# Nanobody substitutions against a stress-response A/B barrel protein

Target, a stress-response A/B barrel domain-containing protein from unclassified Verrucomicrobiae (possibly one domain of it): MPVEWRTDGGFDWRLPKPGACPRVRAMVRHSVYFWLDPSLTDEQKAAFEGGLQALFRIDVVRSGSYGKAAATAVRPVTRNSFDYALVLEFDSVERHDAYQTHPEHDVFVNSFAAWFKEVLVFDTQF

Starting nanobody (VHH, 113 residues): QVQLQESGGGLVQAGGSLRLSCAASGNTASFFAAGWYRQAPGKEREFVAAINRSGRTDYADSVKGRFTISRDNAKNTVYLQMNSLKPEDTAVYYCASAYSNYWGQGTQVTVSS

The two are predicted to dock like this:
Amino acid sequence: MPVEWRTDGGFDWRLPKPGACPRVRAMVRHSVYFWLDPSLTDEQKAAFEGGLQALFRIDVVRSGSYGKAAATAVRPVTRNSFDYALVLEFDSVERHDAYQTHPEHDVFVNSFAAWFKEVLVFDTQF
Amino acid sequence: QVQLQESGGGLVQAGGSLRLSCAASGNTASFFAAGWYRQAPGKEREFVAAINRSGRTDYADSVKGRFTISRDNAKNTVYLQMNSLKPEDTAVYYCASAYSNYWGQGTQVTVSS
């Protein structure tokens, strides 16, 4: 009888696995722009910022950052009226989709969505 | 968990009109934005229209100028007014909320030539 075994971490690192992408693994950048209720207090804004930071700690998120609209010159193509931008990076579409259904993502939505006037999302594959 | 109920589908002749409704209930936190998608037999589900709480709208190119999305925030309800219907608009129409893989049950729209 042939002996079959699997070695943990024993894949051939010199050859790509069957079905693997022949280039660097595709990454998804999830960019979110928030327009919030203009009546929010500074304490409420701090809570929202804490909520954004909590999203970075979700296990499928590779990296995250947030910021406010920059004071760059106003141009016809510039839309800097948003209050916050969130940028998350995922190693795959599957990991992005897992983030969207994650319980901690639900906590964020349930905590803050009442304050959203508008949300605009751009997902970019690299 | 948001619950979504679509209604207003039916059979209509080409050039006719229908108005779809989507009522949201339960946990409506994600309903700050909502949209309509459609799926024709043998095809993938495709985007039709979306609306934010602010009233900002987006449309698929195939429906611009013929379809109008609107909302009644007090009723947690989103509407799709479909005018100048074509046989190509025949599909099951689904309502969705902003972050949701949660869909309504769908409502059939059939446009006869």
């Amino acid at each position: 009888m042939p002996v079959e075994w699997r070695t943990d971490g024993g894949f051939d690192w010199r050859l790509p696995k069957p079905g693997a992408c022949p280039r660097v693994r595709a990454m998804v950048r999830h960019s979110v722009y928030f327009w919030l209720d203009p009546s929010l207090t500074d304490e409420q804004k701090a809570a929202f910022e804490g909520g954004l930071q909590a999203l970075f700690r979700i296990d499928v998120v590779r990296s995250g950052s947030y910021g406010k609209a920059a004071a760059t010159a106003v141009r016809p193509v510039t839309r800097n009226s948003f209050d916050y931008a969130l940028v998350l990076e995922f190693d795959s579409v599957e990991r992005h989709d897992a983030y969207q259904t994650h319980p901690e993502h639900d906590v964020f939505v349930n905590s803050f969505a009442a304050w959203f006037k508008e949300v605009l999302v751009f997902d970019t594959q690299f | 968990q948001v619950q979504l109920q679509e209604s207003g589908g039916g059979l209509v002749q080409a050039g006719g009109s229908l108005r779809l409704s989507c009522a949201a209930s339960g946990n409506t936190a994600s309903f700050f934005a909502a949209g309509w998608y459609r799926q024709a037999p043998g095809k993938e589900r495709e985007f039709v229209a979306a609306i934010n709480r602010s009233g900002r709208t987006d449309y698929a190119d195939s429906v611009k100028g013929r379809f109008t999305i609107s909302r009644d925030n007090a009723k947690n309800t989103v509407y799709l007014q479909m005018n100048s219907l074509k046989p190509e608009d025949t599909a099951v129409y689904y309502c969705a909320s902003a972050y949701s893989n949660y869909w309504g049950q769908g409502t059939q729209v059939t446009v006869s030539s």

The site on the target took in helical residues H96, D97, Q100, T101, V109, N110 and A113 to W115, strand residues K117 to V119, and loop residues R79 and F116. Numbering is sequential along each chain and follows no antibody scheme. All structures and binding effects described here were computed and should not be taken as experimental results.

In the starting nanobody's CDR1, N27 hydrogen-bonded to target N110, A29 rested on target V109, and F32 lay against target A113, F116 and V119. In CDR2, R53 hydrogen-bonded to the target backbone at A113, A114 and F116, while N52, S54 and R56 gathered around target E118. From CDR3, Y99 packed against target H105 and V109. Each mutant was made from, and compared with, the current lead, initially this starting design.

## F32Y

With F32Y in CDR1, predicted binding was greatly reduced. The phenylalanine had lain against target A113, F116 and V119, whereas the tyrosine mutant could not be placed with confidence. Tyrosine adds only a hydroxyl, which suggests that this nonpolar patch had no room or no partner for it.

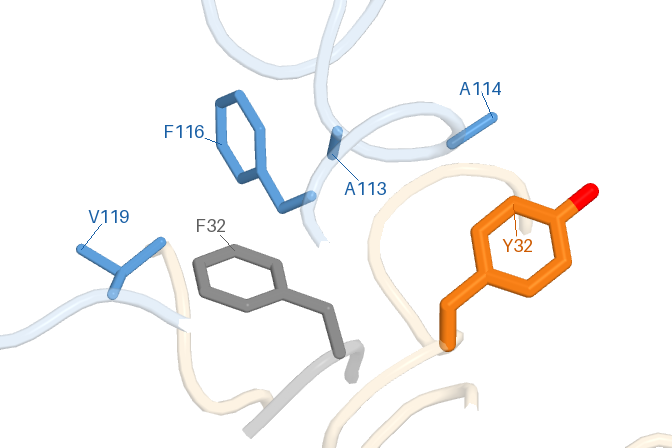
F32Y beside target A113, A114, F116 and V119, with the old side chain in gray, the new one in orange and target residues in blue. Only one of the repeated predictions is pictured each time, with dashes for its possible hydrogen bonds; the text counts only contacts that most of the models share.

## N52V

The CDR2 substitution N52V made the modelled interaction weaker. Valine still packed against target E118 but lacked the asparagine's hydrogen bond to the backbone of target V119. Nearby, binder S54 lost its backbone hydrogen bond with target K117, and binder R56 no longer sat close to target R79. A branched side chain may have nudged the loop out of position.

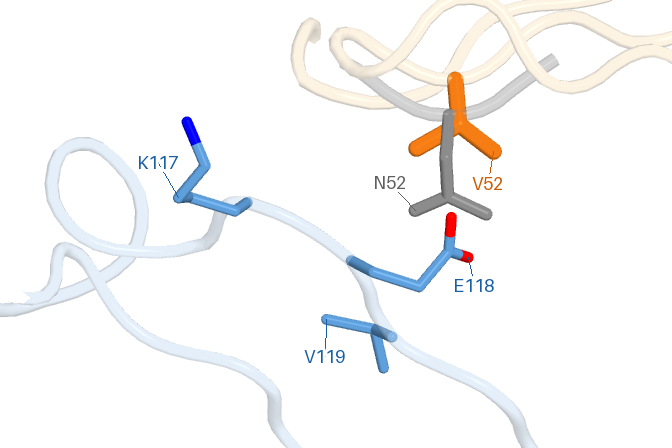
N52V with target K117, E118 and V119.

## N52A

N52A left predicted binding essentially unchanged. Like valine, alanine kept the contact with target E118 and gave up the hydrogen bond to target V119, but no losses appeared elsewhere. That bond therefore seemed dispensable, and valine's shape was the likelier problem. The starting design remained the current lead.

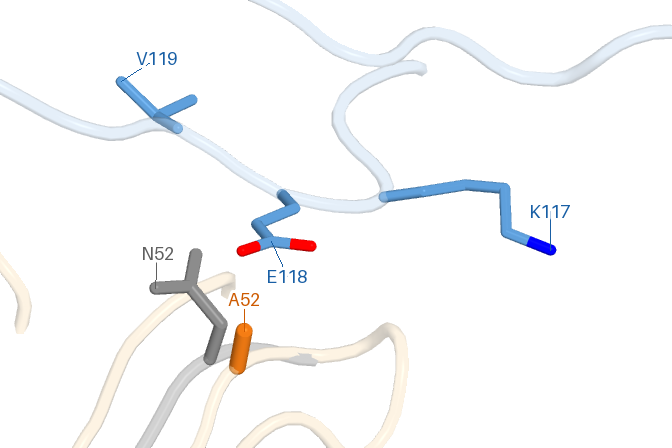
N52A with target K117, E118 and V119.

## F32D

The predicted effect of F32D was strongly negative, and no reliable pose emerged. Aspartate removed the ring that had covered target A113, F116 and V119 and offered a charge in its place. Burying a carboxylate against nonpolar groups is costly, which probably contributed.

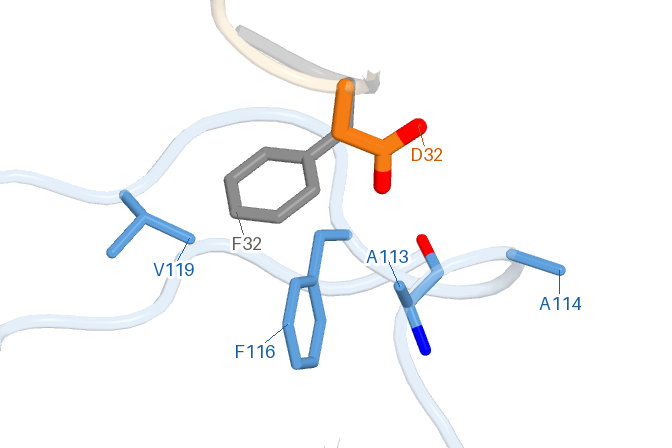
F32D laid onto the earlier design's pose, with target A113, A114, F116 and V119.

## A29G

A29G, in CDR1, caused the modelled interface to deteriorate sharply. The alanine methyl had rested on target V109, and without it the nanobody had no well-defined placement. Glycine may have both removed a snug contact and made the loop more flexible.

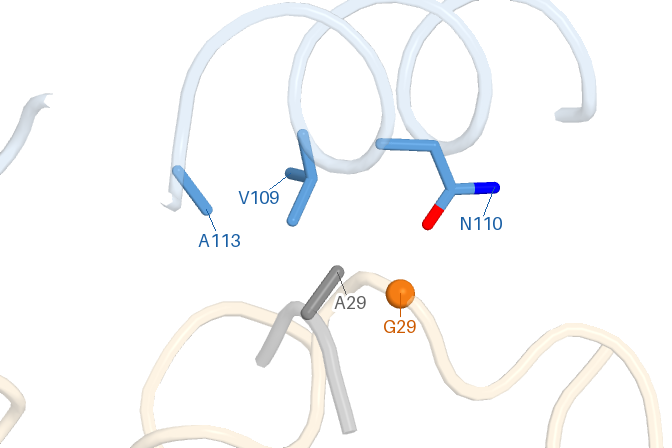
A29G with target V109, N110 and A113.

## N52A and S100Y

Pairing N52A with the CDR3 substitution S100Y made little difference to predicted binding. Binder A52 again touched target E118 without bonding to target V119. Binder S100 had made no lasting contact, while the new tyrosine reached target Q100, and the pose shifted. The added contact brought no net gain, and neither substitution was kept.

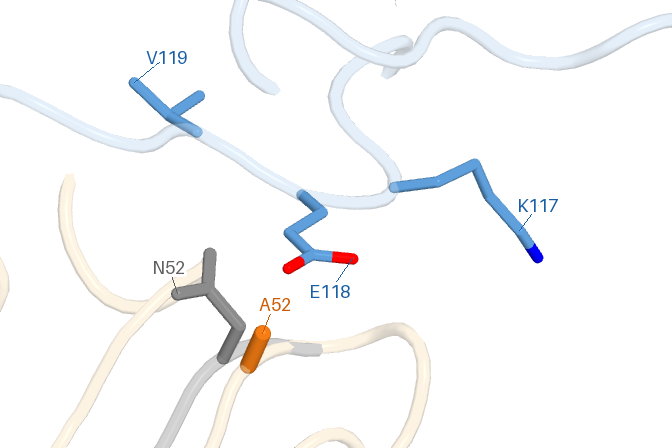
N52A in the double mutant, with target K117, E118 and V119.

## S54R

The S54R mutant was expected to be a much weaker binder. This CDR2 serine had formed a backbone-to-backbone hydrogen bond with target K117 and a hydrogen bond to target E118, but with arginine the pose became uncertain. Although arginine can pair with glutamate, it may have been too long here, or unwelcome beside target K117 and binder R53 and R56.

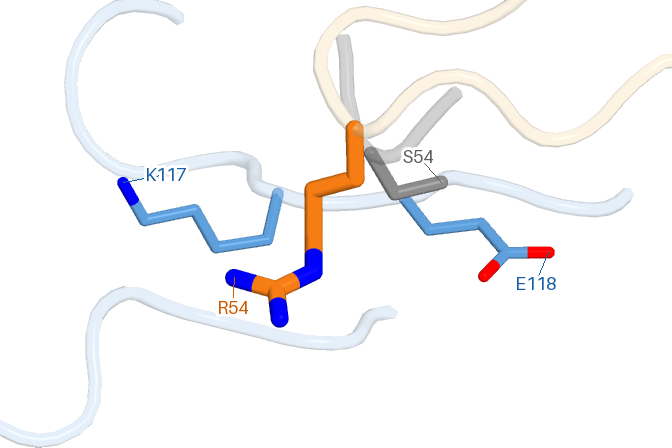
S54R laid onto the earlier design's pose, with target K117 and E118.

## S54N and S100Y

With S54N and S100Y together, the modelled interface improved. Binder N54 preserved the serine's hydrogen bonds with target K117 and E118 and also packed against both residues, as suits a slightly larger polar side chain. Binder Y100 hydrogen-bonded to target D97 and leaned on target Q100, where serine had made no stable contact. Neither substitution was tested alone, so the gain belonged to the pair. This mutant became the current lead.

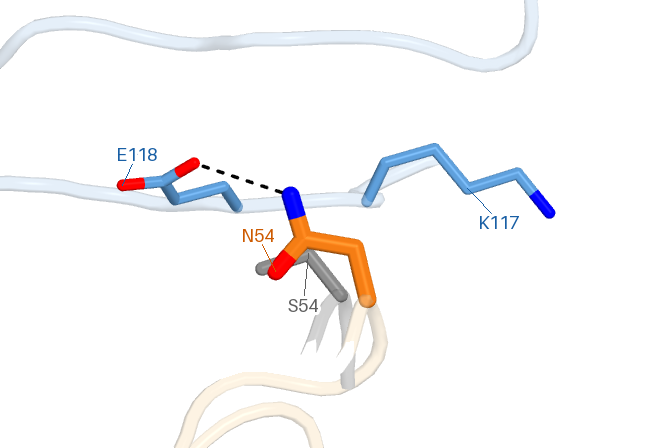
S54N with target K117 and E118.

## S30I and F32D

Combining S30I and F32D in CDR1 greatly reduced predicted binding and left no dependable pose. Binder S30 had only grazed target V109, whereas binder F32 had covered target A113, F116 and V119. F32D had already been very damaging alone, so the result said little about isoleucine beyond its failure to compensate.

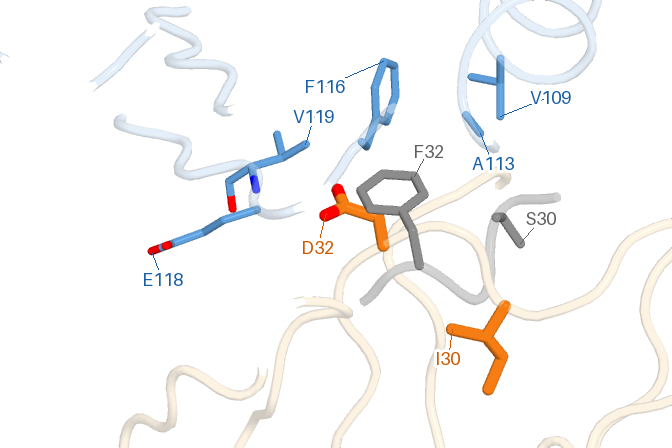
S30I and F32D laid onto the earlier design's pose, with target V109, A113, F116, E118 and V119.

## Y100I

Y100I in CDR3 made the modelled interaction stronger. The tyrosine's hydrogen bond to target D97 and its packing on target Q100 disappeared, and isoleucine showed no consistent target contact in this comparison. The contacts did not explain the gain, though they showed that the tyrosine's hydrogen bond was not needed. The current lead now carried N54 and I100.

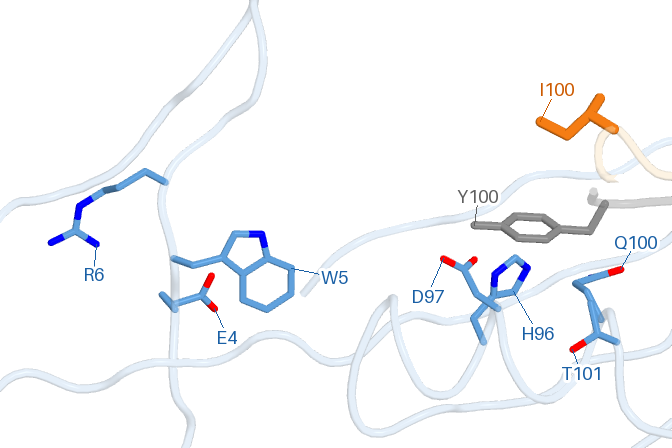
Y100I with target residues including H96, D97, Q100 and T101.

## Y99A

For the neighbouring substitution Y99A, the predicted effect was positive. Tyrosine had packed against target H105 and V109, while alanine made no persistent contact. Removing the large ring may have let CDR3 settle more comfortably, but the contacts alone gave no reason for the improvement. A99 joined N54 and I100 in the current lead, in whose models binder I100 packed against target D97 and Q100.

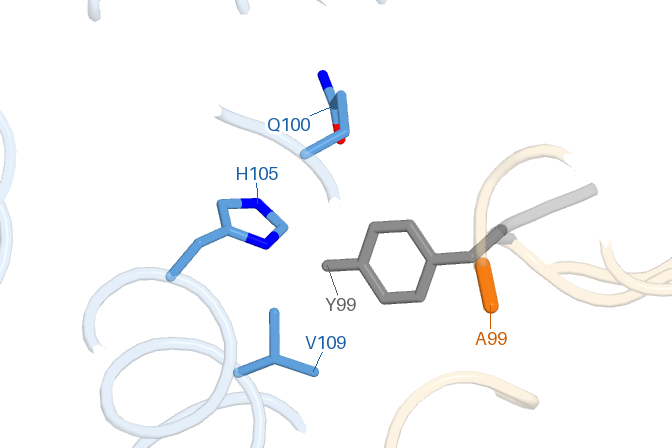
Y99A with target Q100, H105 and V109.

## N52F and I100L

The double mutant N52F and I100L was expected to bind far more weakly, and its position on the target was unresolved. Binder N52 had contacted target E118 and the V119 backbone, and binder I100 had rested on target D97 and Q100. A bulky ring in CDR2 seemed a likelier cause than an exchange of similar aliphatic residues, but the effects were not separated.

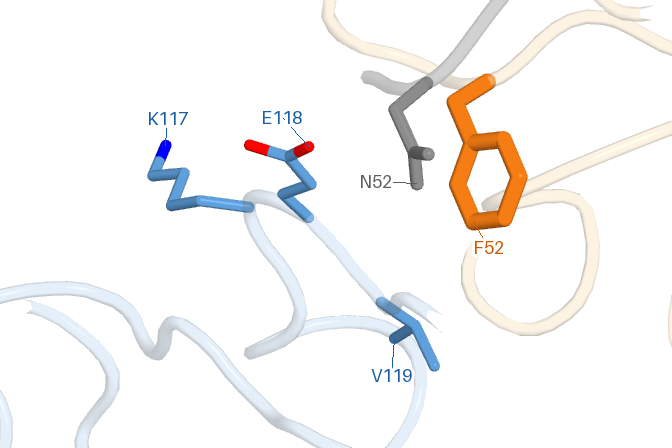
N52F in the mutant also carrying I100L, with target K117, E118 and V119.

## R56I

Predicted binding fell steeply with R56I in CDR2. The arginine had packed against target E118 and formed a salt bridge with it, despite lying near the like charge of target R79. Isoleucine could supply no such pairing, and no convincing pose was found. The salt bridge was probably worth more than any relief from repulsion.

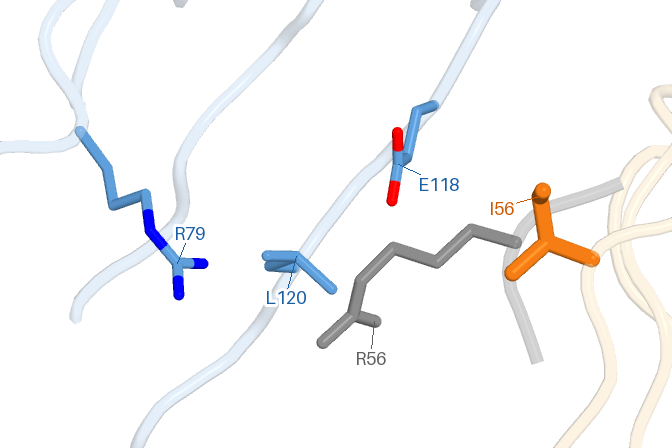
R56I with target R79, E118 and L120.

## F32R and R56I

When F32R accompanied R56I, the modelled interface deteriorated severely. The mutant had no settled pose, having lost both the ring against target A113, F116 and V119 and the arginine paired with target E118. A charge at binder position 32 would be expected to suit that patch poorly, but R56I alone was enough for a loss of this kind.

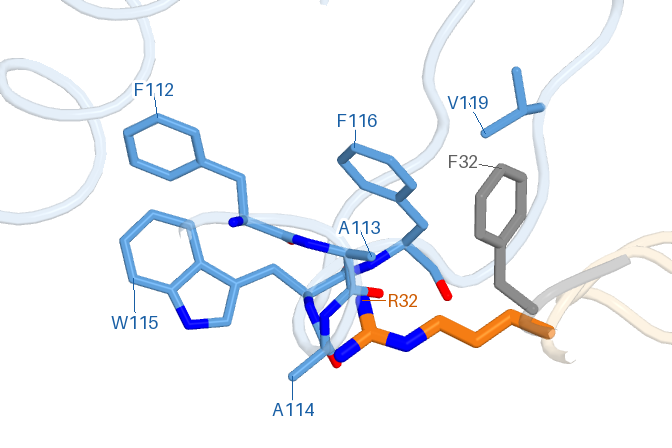
F32R laid onto the earlier design's pose, with target F112, A113, A114, W115, F116 and V119.

## N52T

N52T made the modelled interaction much weaker. Threonine packed on target E118 and hydrogen-bonded to it, in place of the asparagine's bond to the target V119 backbone. Meanwhile, binder R53 and N54 stopped packing against target K117, and N54 lost its backbone hydrogen bond there. Valine had disrupted the same backbone bond, suggesting that branching close to the main chain at position 52 disturbed the fit of CDR2.

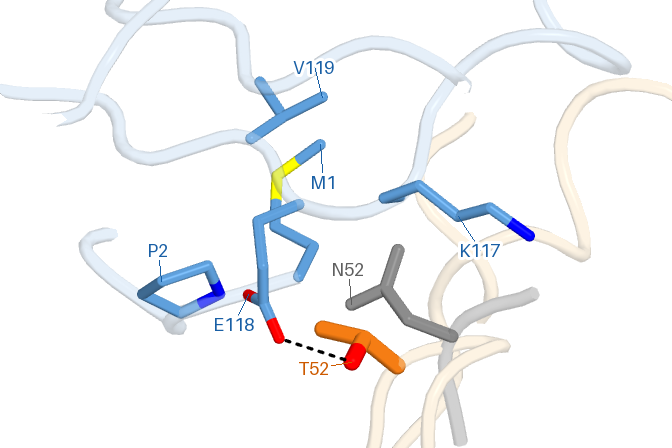
N52T with target residues including K117, E118 and V119.

## N52F and I100S

Together, N52F and I100S had a strongly negative predicted effect. Binder F52 packed against target E118 and V119 but could not make the asparagine's hydrogen bond, and binder N54 lost its packing on target E118. Binder S100 only brushed target Q100, where isoleucine had lain against both D97 and Q100. Crowding in CDR2, lost packing in CDR3, or both could have been responsible.

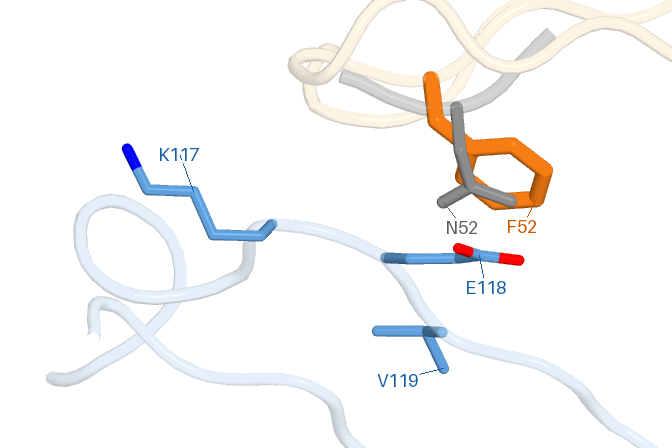
N52F in the mutant also carrying I100S, with target K117, E118 and V119.

## N27D

The CDR1 mutant N27D was expected to be a weaker binder. Asparagine had hydrogen-bonded to target N110, which aspartate scarcely reached. Binder A29 moved its contact from target V109 to N110, and binder R53 no longer packed on target K117. Exchanging the amide for a charged group that cannot donate a hydrogen bond may have shifted CDR1 along the helix.

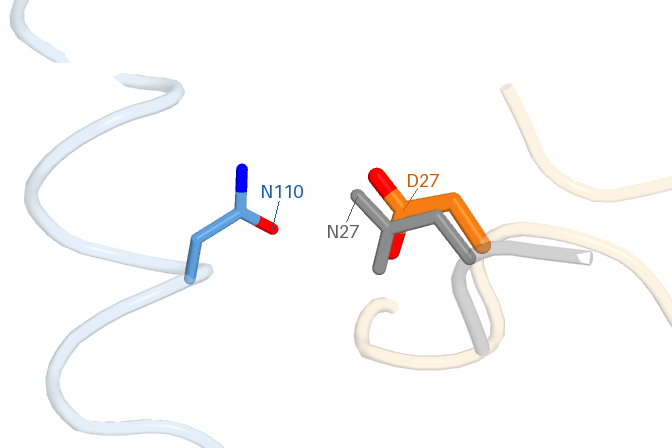
N27D with target N110.

## R56L

With R56L, the modelled interface deteriorated heavily and no trustworthy pose remained. Leucine, like isoleucine, removed the like charge near target R79 along with the salt bridge to target E118. Similar results from two differently shaped nonpolar residues pointed to a need for arginine's charge or reach.

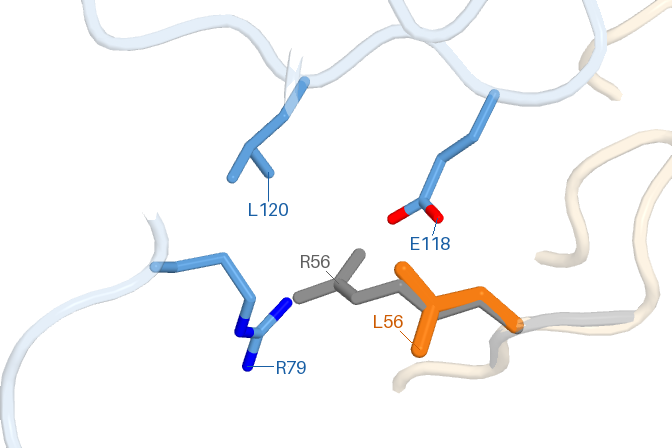
R56L laid onto the earlier design's pose, with target R79, E118 and L120.

## N52D

N52D greatly reduced predicted binding. Asparagine had packed on target E118 and bonded to the target V119 backbone, whereas the aspartate mutant could not be positioned reliably. Since alanine had been tolerated without that bond, the likelier cause was a negative charge placed next to target E118.

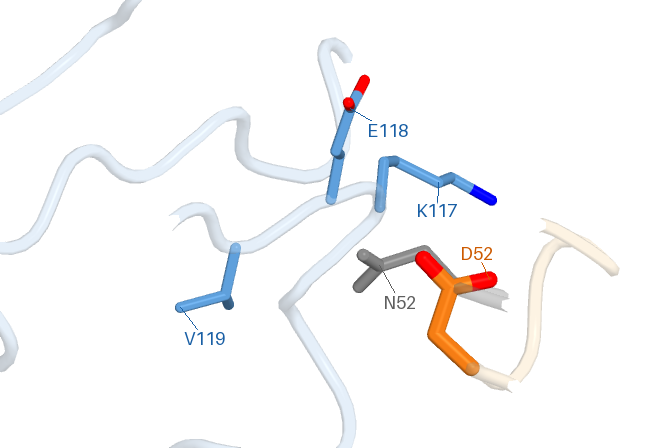
N52D with target K117, E118 and V119.

## The final design

The best design overall carried S54N, Y99A and S100I, the last reached by way of tyrosine. Its modelled interface was confidently placed, and predicted binding was greatly improved over the start.

Final nanobody: QVQLQESGGGLVQAGGSLRLSCAASGNTASFFAAGWYRQAPGKEREFVAAINRNGRTDYADSVKGRFTISRDNAKNTVYLQMNSLKPEDTAVYYCASAAINYWGQGTQVTVSS

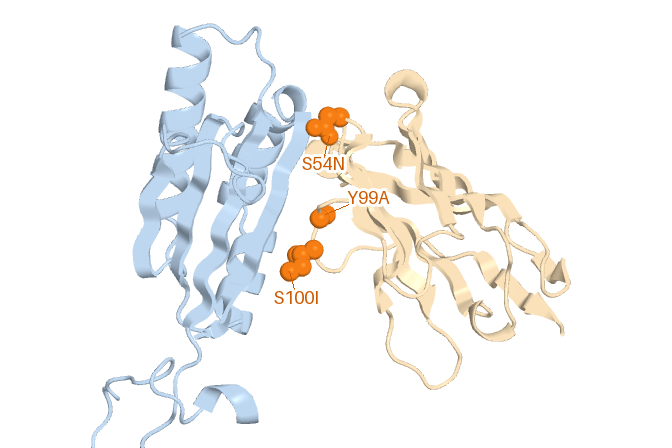
The final complex, with the target in pale blue, the binder in pale orange and the side chains that differ from the start as orange spheres.

## What this target wants from a binder

In CDR1, the predictions favored phenylalanine at position 32 against target A113, F116 and V119, alanine at 29 against target V109, and asparagine at 27 facing target N110. Even small departures, to tyrosine, glycine and aspartate respectively, were unfavorable, as was every mutant with a charge at 32.

In CDR2, they favored close polar contact with the target strand from K117 to V119. Binder R56 supplied a salt bridge to target E118 that neither aliphatic replacement made up for. Position 54 suited a compact hydrogen-bonding residue, with asparagine part of an improved pair and arginine strongly disfavored. Position 52 accepted asparagine or alanine, but fared poorly with valine, threonine or aspartate, and in both mutants containing phenylalanine. Binder R53 hydrogen-bonded to the target backbone at A113 and F116 in the final design, but was never varied.

In CDR3, the predictions preferred alanine at 99 and isoleucine at 100, near target D97 and Q100, over tyrosine at either position. Both tyrosines had touched the target, so extra contact alone was a poor guide to predicted binding.